# A minibinder for ribosome-binding factor A

Target, from the Patescibacteria group: MPRKIEQLNDQLREELANLIVKEINLENGLITVSYVDCSPDLKYAKIAVSVLPEKYAGTALKNLRRHASLFSNILRSRLKIRQIPKFNWTLDTTESKAAEIEEMIKQIKEEEGEGL

Starting binder, 74 residues: DIEELVKEARELLKELAAISPKLRKFAKNMDFMVDQVAKAVKYYPDDPEIYKAAKEFLEEMRKELKKLLRKVEQ

Structure prediction before any mutation:
Amino acid sequence: MPRKIEQLNDQLREELANLIVKEINLENGLITVSYVDCSPDLKYAKIAVSVLPEKYAGTALKNLRRHASLFSNILRSRLKIRQIPKFNWTLDTTESKAAEIEEMIKQIKEEEGEGL
Amino acid sequence: DIEELVKEARELLKELAAISPKLRKFAKNMDFMVDQVAKAVKYYPDDPEIYKAAKEFLEEMRKELKKLLRKVEQ
Repeated sequence: MPRKIEQLNDQLREELANLIVKEINLENGLITVSYVDCSPDLKYAKIAVSVLPEKYAGTALKNLRRHASLFSNILRSRLKIRQIPKFNWTLDTTESKAAEIEEMIKQIKEEEGEGL
Repeated sequence: DIEELVKEARELLKELAAISPKLRKFAKNMDFMVDQVAKAVKYYPDDPEIYKAAKEFLEEMRKELKKLLRKVEQ
């Protein structure tokens, strides 16, 4: 079961990244997809994006939200699945990435302490 | 140049992936972002703002990956 959700997360990430590059012209910047996290019931998907440079994040999120229906329609046809989760677009900032990295380092060192 | 930065990032990601399973998953996510950035430059080859954004992203990623390697290995 977890592998099916993880597979869907990876599939959505790849397809959304391709659609964003083709469909959204952010004249002065770049949008990347950091990760996708579908809910267990597949009703919602958190789509974390990074905007480069970050000062264009507001415009980028607005464009992503405006394209959500288009992306859902394309993906339903392309992936041949009955239910595409609702996209919850969130910003993955440099600060939030740093916090995630520090938490990961803490967990790795706790595990190494137990194995040492 | 972008190709060199991509190569350097992938080498650092390989080093991280060898250390632990948690870093392997992180490295896969970062490698996907590197691919997205490389693809954007390829898709918009004549756009200097995309090239600049891609270069800055890859340079910052190199710095952060080197820092992460040092913290994990200390």

The site spans target strands around residues 30–36 and 50–52, their adjoining loops, and helices around 6–22 and 97–112. All structures and binding verdicts here come from computer modelling, not measurement. Each step alters the best design so far, called the reference. Residues belong to the binder unless labelled as the target's.

## Step 1

Q: In helix 2, Leu23 rests on target Met104 and Ile108, and Met33 on target Ser34. Do p.Leu23Lys and p.Met33Leu impair predicted binding?

A: Yes, it is impaired, and no reliable pose emerges. A charge against a hydrophobic patch is a plausible cause, though neither substitution is tested alone.

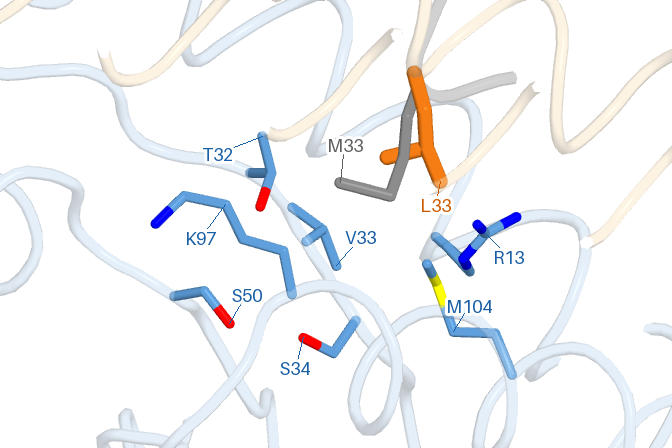
p.Met33Leu near target Thr32, Val33 and Ser34, with the old side chain gray, the new one orange and target residues blue. Here and below, any dashes link polar atoms that lie close in one sampled model; the description keeps to bonds found in a majority of the models.

## Step 2

Q: Tyr43, ending helix 2, lies against target Val21 and Lys22; loop residue Tyr44 hydrogen-bonds to target Val21's backbone. True or false: p.Tyr43Lys with p.Tyr44Met strengthens predicted binding.

A: False; it is essentially unchanged, and the reference stays. Lys43 only grazes target Val21 and Met44 makes no lasting contact, so both rings seem dispensable.

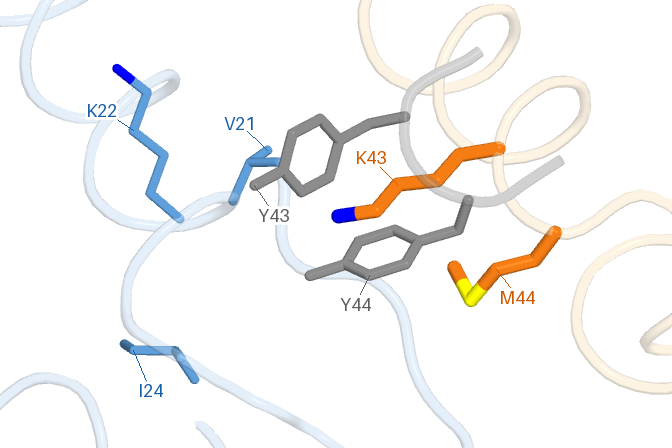
p.Tyr43Lys and p.Tyr44Met beside target Val21, Lys22 and Ile24.

## Step 3

Q: Phe26 contacts target Ile101 and Met104, Asn29 hydrogen-bonds to target Arg13, Gln36 meets target Ala17 and Thr32, and Glu49 brushes target Asn28. Following p.Phe26Tyr, p.Asn29Trp, p.Gln36Met and p.Glu49Leu, how does the binder compare?

A: It is predicted to bind worse than the reference, with no dependable pose. Lost polar groups at 29 and 36 may matter, but the blame cannot be divided.

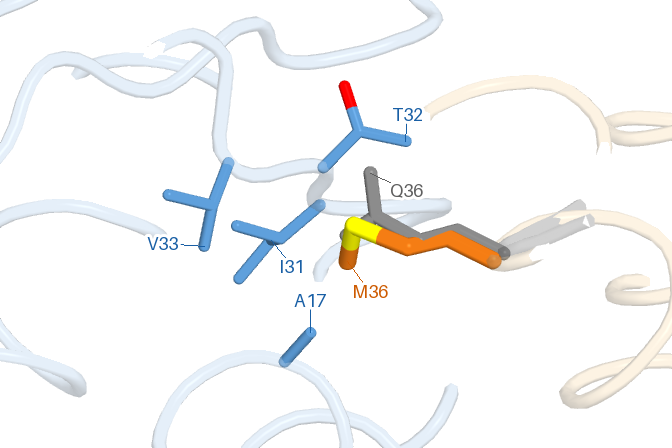
p.Gln36Met with target Ala17, Ile31, Thr32 and Val33.

## Step 4

Q: Phe57, in helix 3, leans on target Leu52. Weaker or stronger: predicted binding with p.Phe57Ile?

A: Neither, so Phe57 stays. Ile57 reaches target Leu30 as well as Leu52, suggesting that these leucines accept aliphatic and aromatic partners alike.

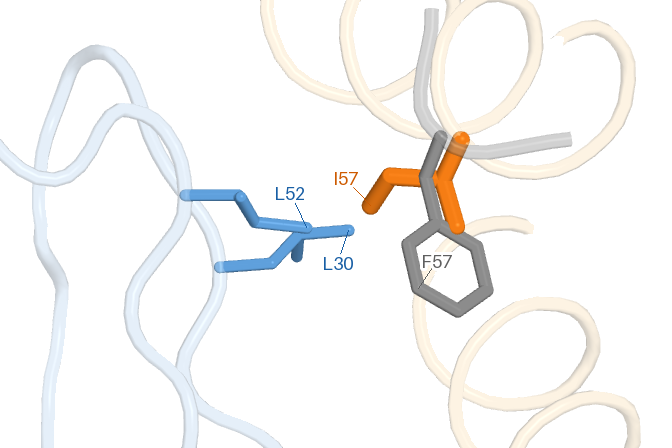
p.Phe57Ile beside target Leu30 and Leu52.

## Step 5

Q: Asn29 hydrogen-bonds to target Arg13, and Ala53 in helix 3 skims target Leu30 and Leu52. Is predicted binding enhanced by p.Asn29Asp with p.Ala53Leu?

A: Yes, enhanced, and this becomes the reference. Asp29 forms a salt bridge with target Arg13, while Leu53 nestles against target Gly29, Leu30, Leu52 and Pro53. Charge pairing, extra hydrophobic burial or both could explain the gain.

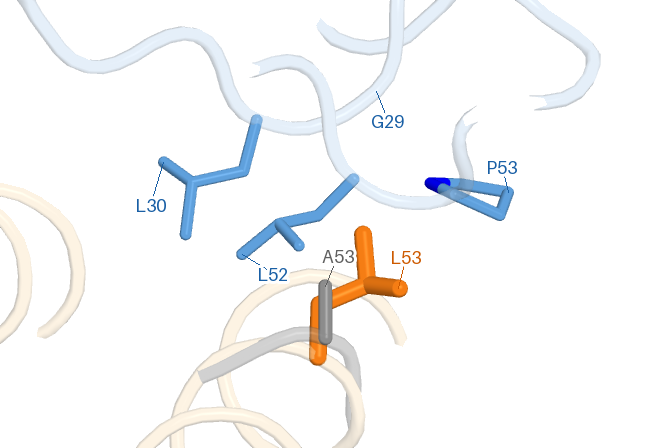
p.Ala53Leu with target Gly29, Leu30, Leu52 and Pro53.

## Step 6

Q: Leu23 touches target Ile108, Phe32 lies along target Arg13, Glu14 and Ala17, and Tyr43 meets target Val21 and Lys22. Do p.Leu23Gln, p.Phe32Trp and p.Tyr43Ile impair predicted binding?

A: Yes, severely, leaving no trustworthy pose. As in step 1, a polar residue at 23 is suspect; the larger ring at 32 might also crowd the target helix.

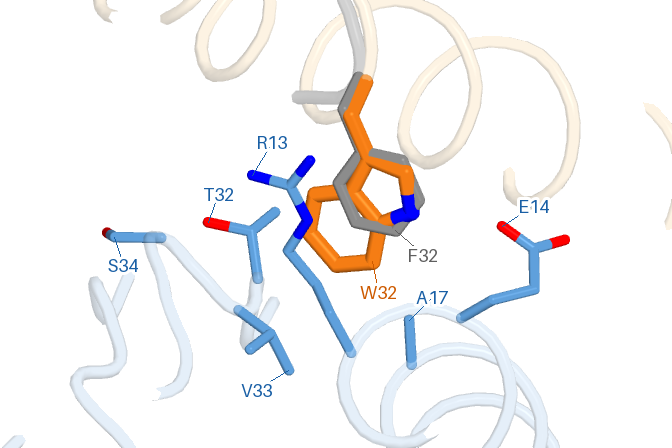
p.Phe32Trp, overlaid on the earlier design's pose, near target Arg13, Glu14 and Ala17.

## Step 7

Q: Phe26 sits on target Ile101 and Met104, Leu53 on target Gly29, Leu30, Leu52 and Pro53, and Ala54 just reaches target Leu30. True or false: p.Phe26Trp, p.Leu53Tyr and p.Ala54Leu strengthen predicted binding.

A: False; it gets much weaker, and the model cannot place the binder confidently. Every substitution adds bulk, so overcrowding is a reasonable guess.

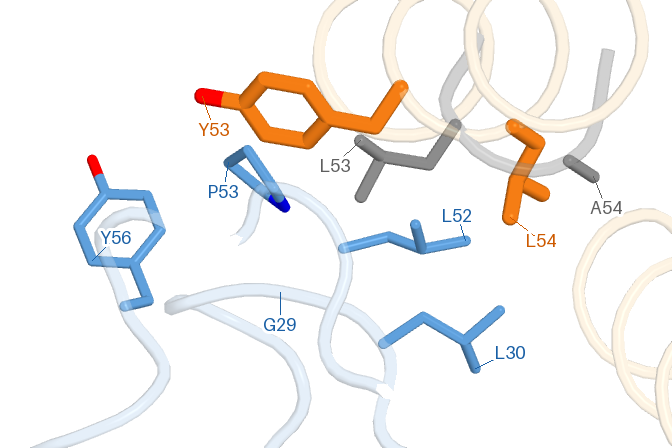
p.Leu53Tyr and p.Ala54Leu near target Gly29, Leu30, Leu52 and Pro53.

## Step 8

Q: Lys28 forms a salt bridge with target Asp10, Tyr43 touches target Val21 and Lys22, and Leu53 covers target Gly29, Leu30, Leu52 and Pro53. Following p.Lys28Ala, p.Tyr43Gly and p.Leu53Met, how does the binder compare?

A: It is expected to bind worse than the reference. Ala28 and Gly43 lose their hold, and Met53 keeps only target Gly29 and Pro53, although Met33 gains target Ser34. Given step 2, the lost salt bridge and leucine packing are likelier causes than the missing tyrosine.

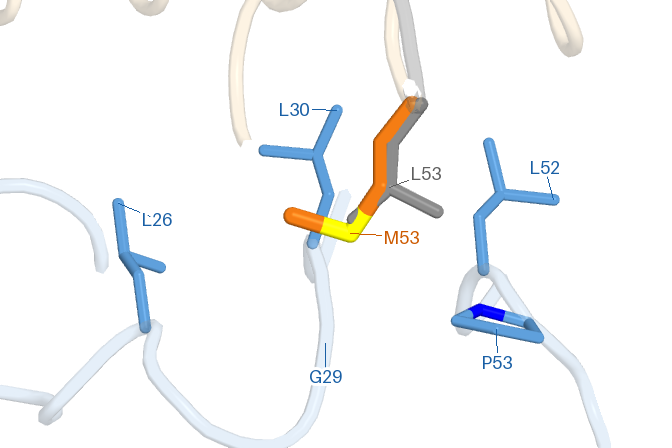
p.Leu53Met with target Gly29, Leu30, Leu52 and Pro53.

## Step 9

Q: Asp29 pairs with target Arg13; Gln36 touches target Ala17 and Thr32 and hydrogen-bonds to target Val33's backbone. Loop residue Asp47 has no stable partner, and Ala54 grazes target Leu30. Weaker or stronger: predicted binding with p.Asp29Gly, p.Gln36His, p.Asp47Gly and p.Ala54Leu?

A: Far weaker, with no credible pose. Removing the charge at 29 or the amide at 36 could be responsible, as could the leucine at 54.

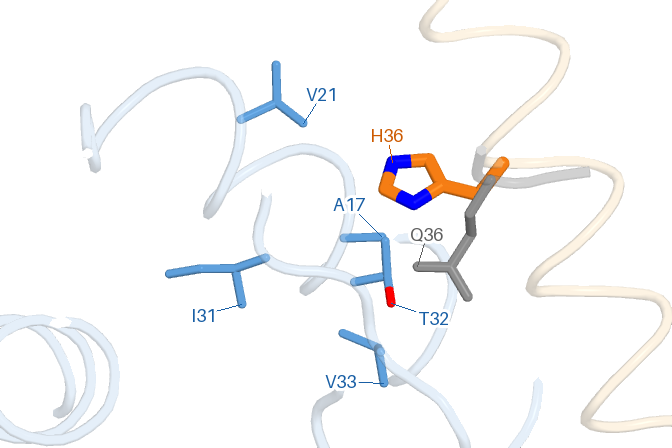
p.Gln36His among target Ala17, Val21, Ile31, Thr32 and Val33.

## Step 10

Q: Leu68, in helix 3, rests on target Ile101 and Ile105. Is predicted binding enhanced by p.Leu68Phe?

A: No, essentially unaltered, so Leu68 remains. The ring adds target Met104, and Met33 gains target Ser34, but Lys22 slips off target Gln107 and Ile108. These shifts may cancel.

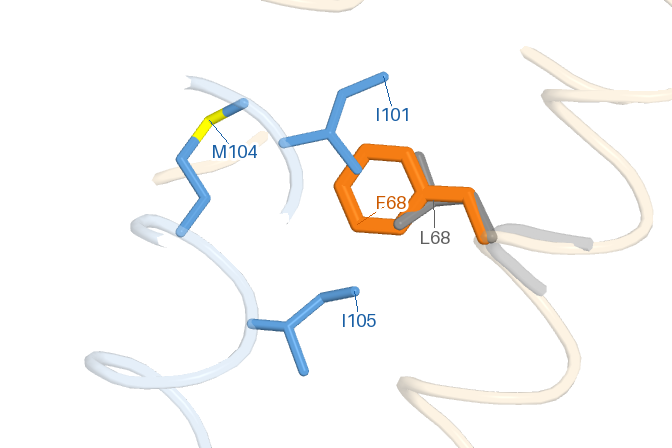
p.Leu68Phe with target Ile101, Met104 and Ile105.

## Step 11

Q: Ala40, in helix 2, scarcely reaches target Leu30. Does p.Ala40Tyr impair predicted binding?

A: No, it improves it and is carried forward. Tyr40 packs against target Val21, Leu30 and Ile31 and hydrogen-bonds to that isoleucine's backbone; Lys39 also gains a hydrogen bond to target Asn18. The lone substitution earns the credit, probably by filling hydrophobic space while satisfying a strand's backbone.

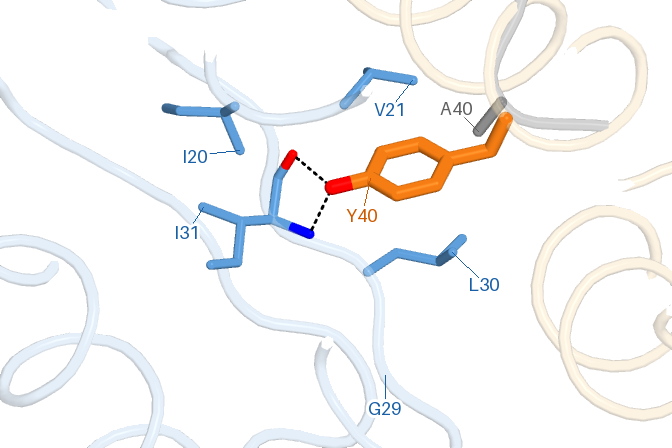
p.Ala40Tyr among target Ile20, Val21, Leu30 and Ile31.

## Step 12

Q: Along helix 2, Lys28 pairs with target Asp10, Phe32 covers target Arg13, Glu14 and Ala17, and Lys39 hydrogen-bonds to target Asn18. True or false: p.Lys28Arg, p.Phe32Gly and p.Lys39Met strengthen predicted binding.

A: True, by a large margin, giving a new reference. Arg28 keeps the salt bridge, Gly32 merely brushes target Arg13, and Met39 lies on target Asn18 and Val21. Asp29 and Met33 gain target Tyr35 and Ser34, respectively, while Leu53 loses target Pro53. Removing the ring may let the helix settle closer, despite Arg28 and Asp29 nearing like charges, but no substitution is isolated.

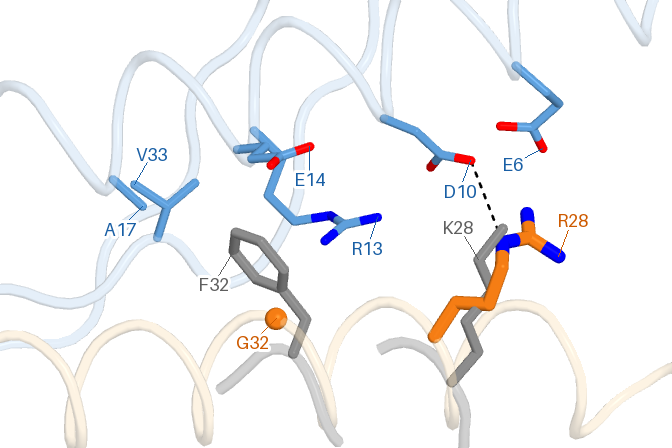
p.Phe32Gly and p.Lys28Arg near target Glu6, Asp10, Arg13, Glu14 and Ala17.

## Step 13

Q: Tyr44 touches target Val21 and hydrogen-bonds to its backbone; Leu68 contacts target Ile105. Following p.Tyr44Ala and p.Leu68Phe, how does the binder compare?

A: It is predicted to bind comparably, and neither is kept. Ala44 loses contact, Phe68 adds target Ile101 and Met104, and Arg28 pairs with target Glu6, while Lys22 leaves target Ile108. As in steps 2 and 10, both positions look tolerant.

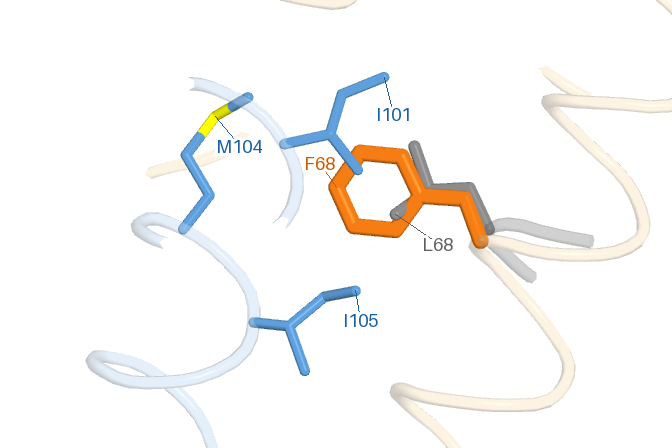
p.Leu68Phe beside target Ile101, Met104 and Ile105.

## Step 14

Q: Tyr40 contacts target Val21, Leu30 and the Ile31 backbone. In helix 3, Leu53 covers target Asn28, Gly29, Leu30 and Leu52, Phe57 meets target Leu52, and Val72 touches target Ile108 and Lys109. Weaker or stronger: predicted binding with p.Tyr40Gln, p.Leu53Val, p.Phe57Lys and p.Val72Trp?

A: Much weaker, which the contacts explain poorly. Gln40 retains the tyrosine's partners, Lys57 adds a hydrogen bond to target Ser50, and Trp72 gains target Ile105 and Glu112. However, Val53 loses target Asn28 and Gly29, and Asp29 and Gln36 shed contacts. Thinner hydrophobic cover around target Leu30 and Leu52 may be the cost.

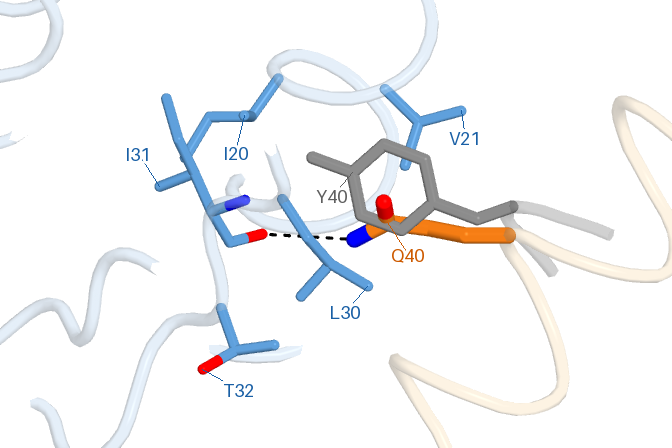
p.Tyr40Gln with target Val21, Leu30, Ile31 and Thr32.

## Step 15

Q: Met33 rests on target Ser34, Val37 grazes target Thr32, Glu49 brushes target Asn28, and Lys71 pairs with target Glu102 while touching target Ile105. Is predicted binding enhanced by p.Met33Gln, p.Val37Glu, p.Glu49Ala and p.Lys71Arg?

A: Yes, enhanced, and all are retained. Gln33 touches target Thr32 and Ser34, hydrogen-bonding to the serine's backbone, and Glu37 hydrogen-bonds to target Thr32. Ala49 stays marginal. Arg71 keeps the lysine's contacts and takes over from Val72 a backbone hydrogen bond with target Lys109. Polar partners plausibly suit this hydroxyl-bearing strand, though the credit cannot be split.

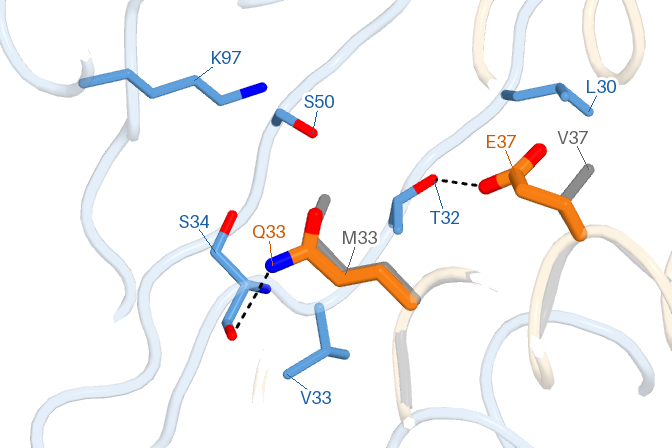
p.Met33Gln and p.Val37Glu near target Thr32, Val33 and Ser34.

## Step 16

Q: Ala54 skims target Leu30, while Arg71 engages target Glu102, Ile105 and Lys109. Do p.Ala54Leu and p.Arg71Pro impair predicted binding?

A: Yes, greatly. Leu54 packs against target Leu30, but Pro71 holds nothing steadily. Glu64 and Leu68 gain target Ile101, while Lys22, Gln33 and Tyr43 lose contacts. Proline removes the salt bridge and probably distorts helix 3; Leu54, also present in steps 7 and 9, may contribute.

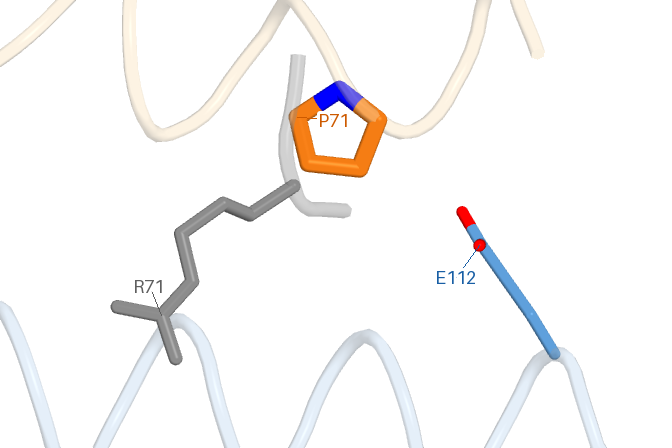
p.Arg71Pro near target Glu112, with the old binder overlaid on the new pose.

## The resulting design

The best design is that of step 15, combining the substitutions from steps 5, 11, 12 and 15. It has a confidently modelled interface and is predicted to bind far better than the start.

Final sequence: DIEELVKEARELLKELAAISPKLRKFARDMDGQVDQEAMYVKYYPDDPAIYKLAKEFLEEMRKELKKLLRRVEQ

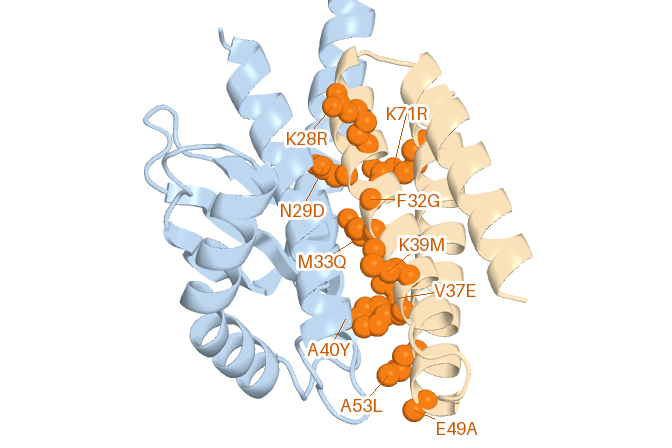
The final complex, with the target pale blue, the binder pale orange and side chains that differ from the start as orange spheres.

## What this target wants

The predictions favor hydrophobic cover around target Val21, Leu30 and Leu52: tyrosine at 40, the only gain traced to a single substitution, plus leucine at 53, methionine at 39 and phenylalanine or isoleucine at 57. Leu23, Phe26 and leucine or phenylalanine at 68 supply nonpolar partners for target Met104, Ile105 and Ile108.

With evidence from grouped substitutions only, they also favor hydrogen-bonding side chains along the target's 31–34 strand (Gln33, Gln36, Glu37), minimal bulk at 32, and complementary charges: Arg28 for target Asp10, Asp29 for target Arg13 and Arg71 for target Glu102. Positions 43 and 44 appear more forgiving.

Choices to avoid, each seen only alongside other changes, are polar residues at 23, larger rings at 26 or 32, replacements for Gln36 or Leu53, leucine at 54 and proline at 71.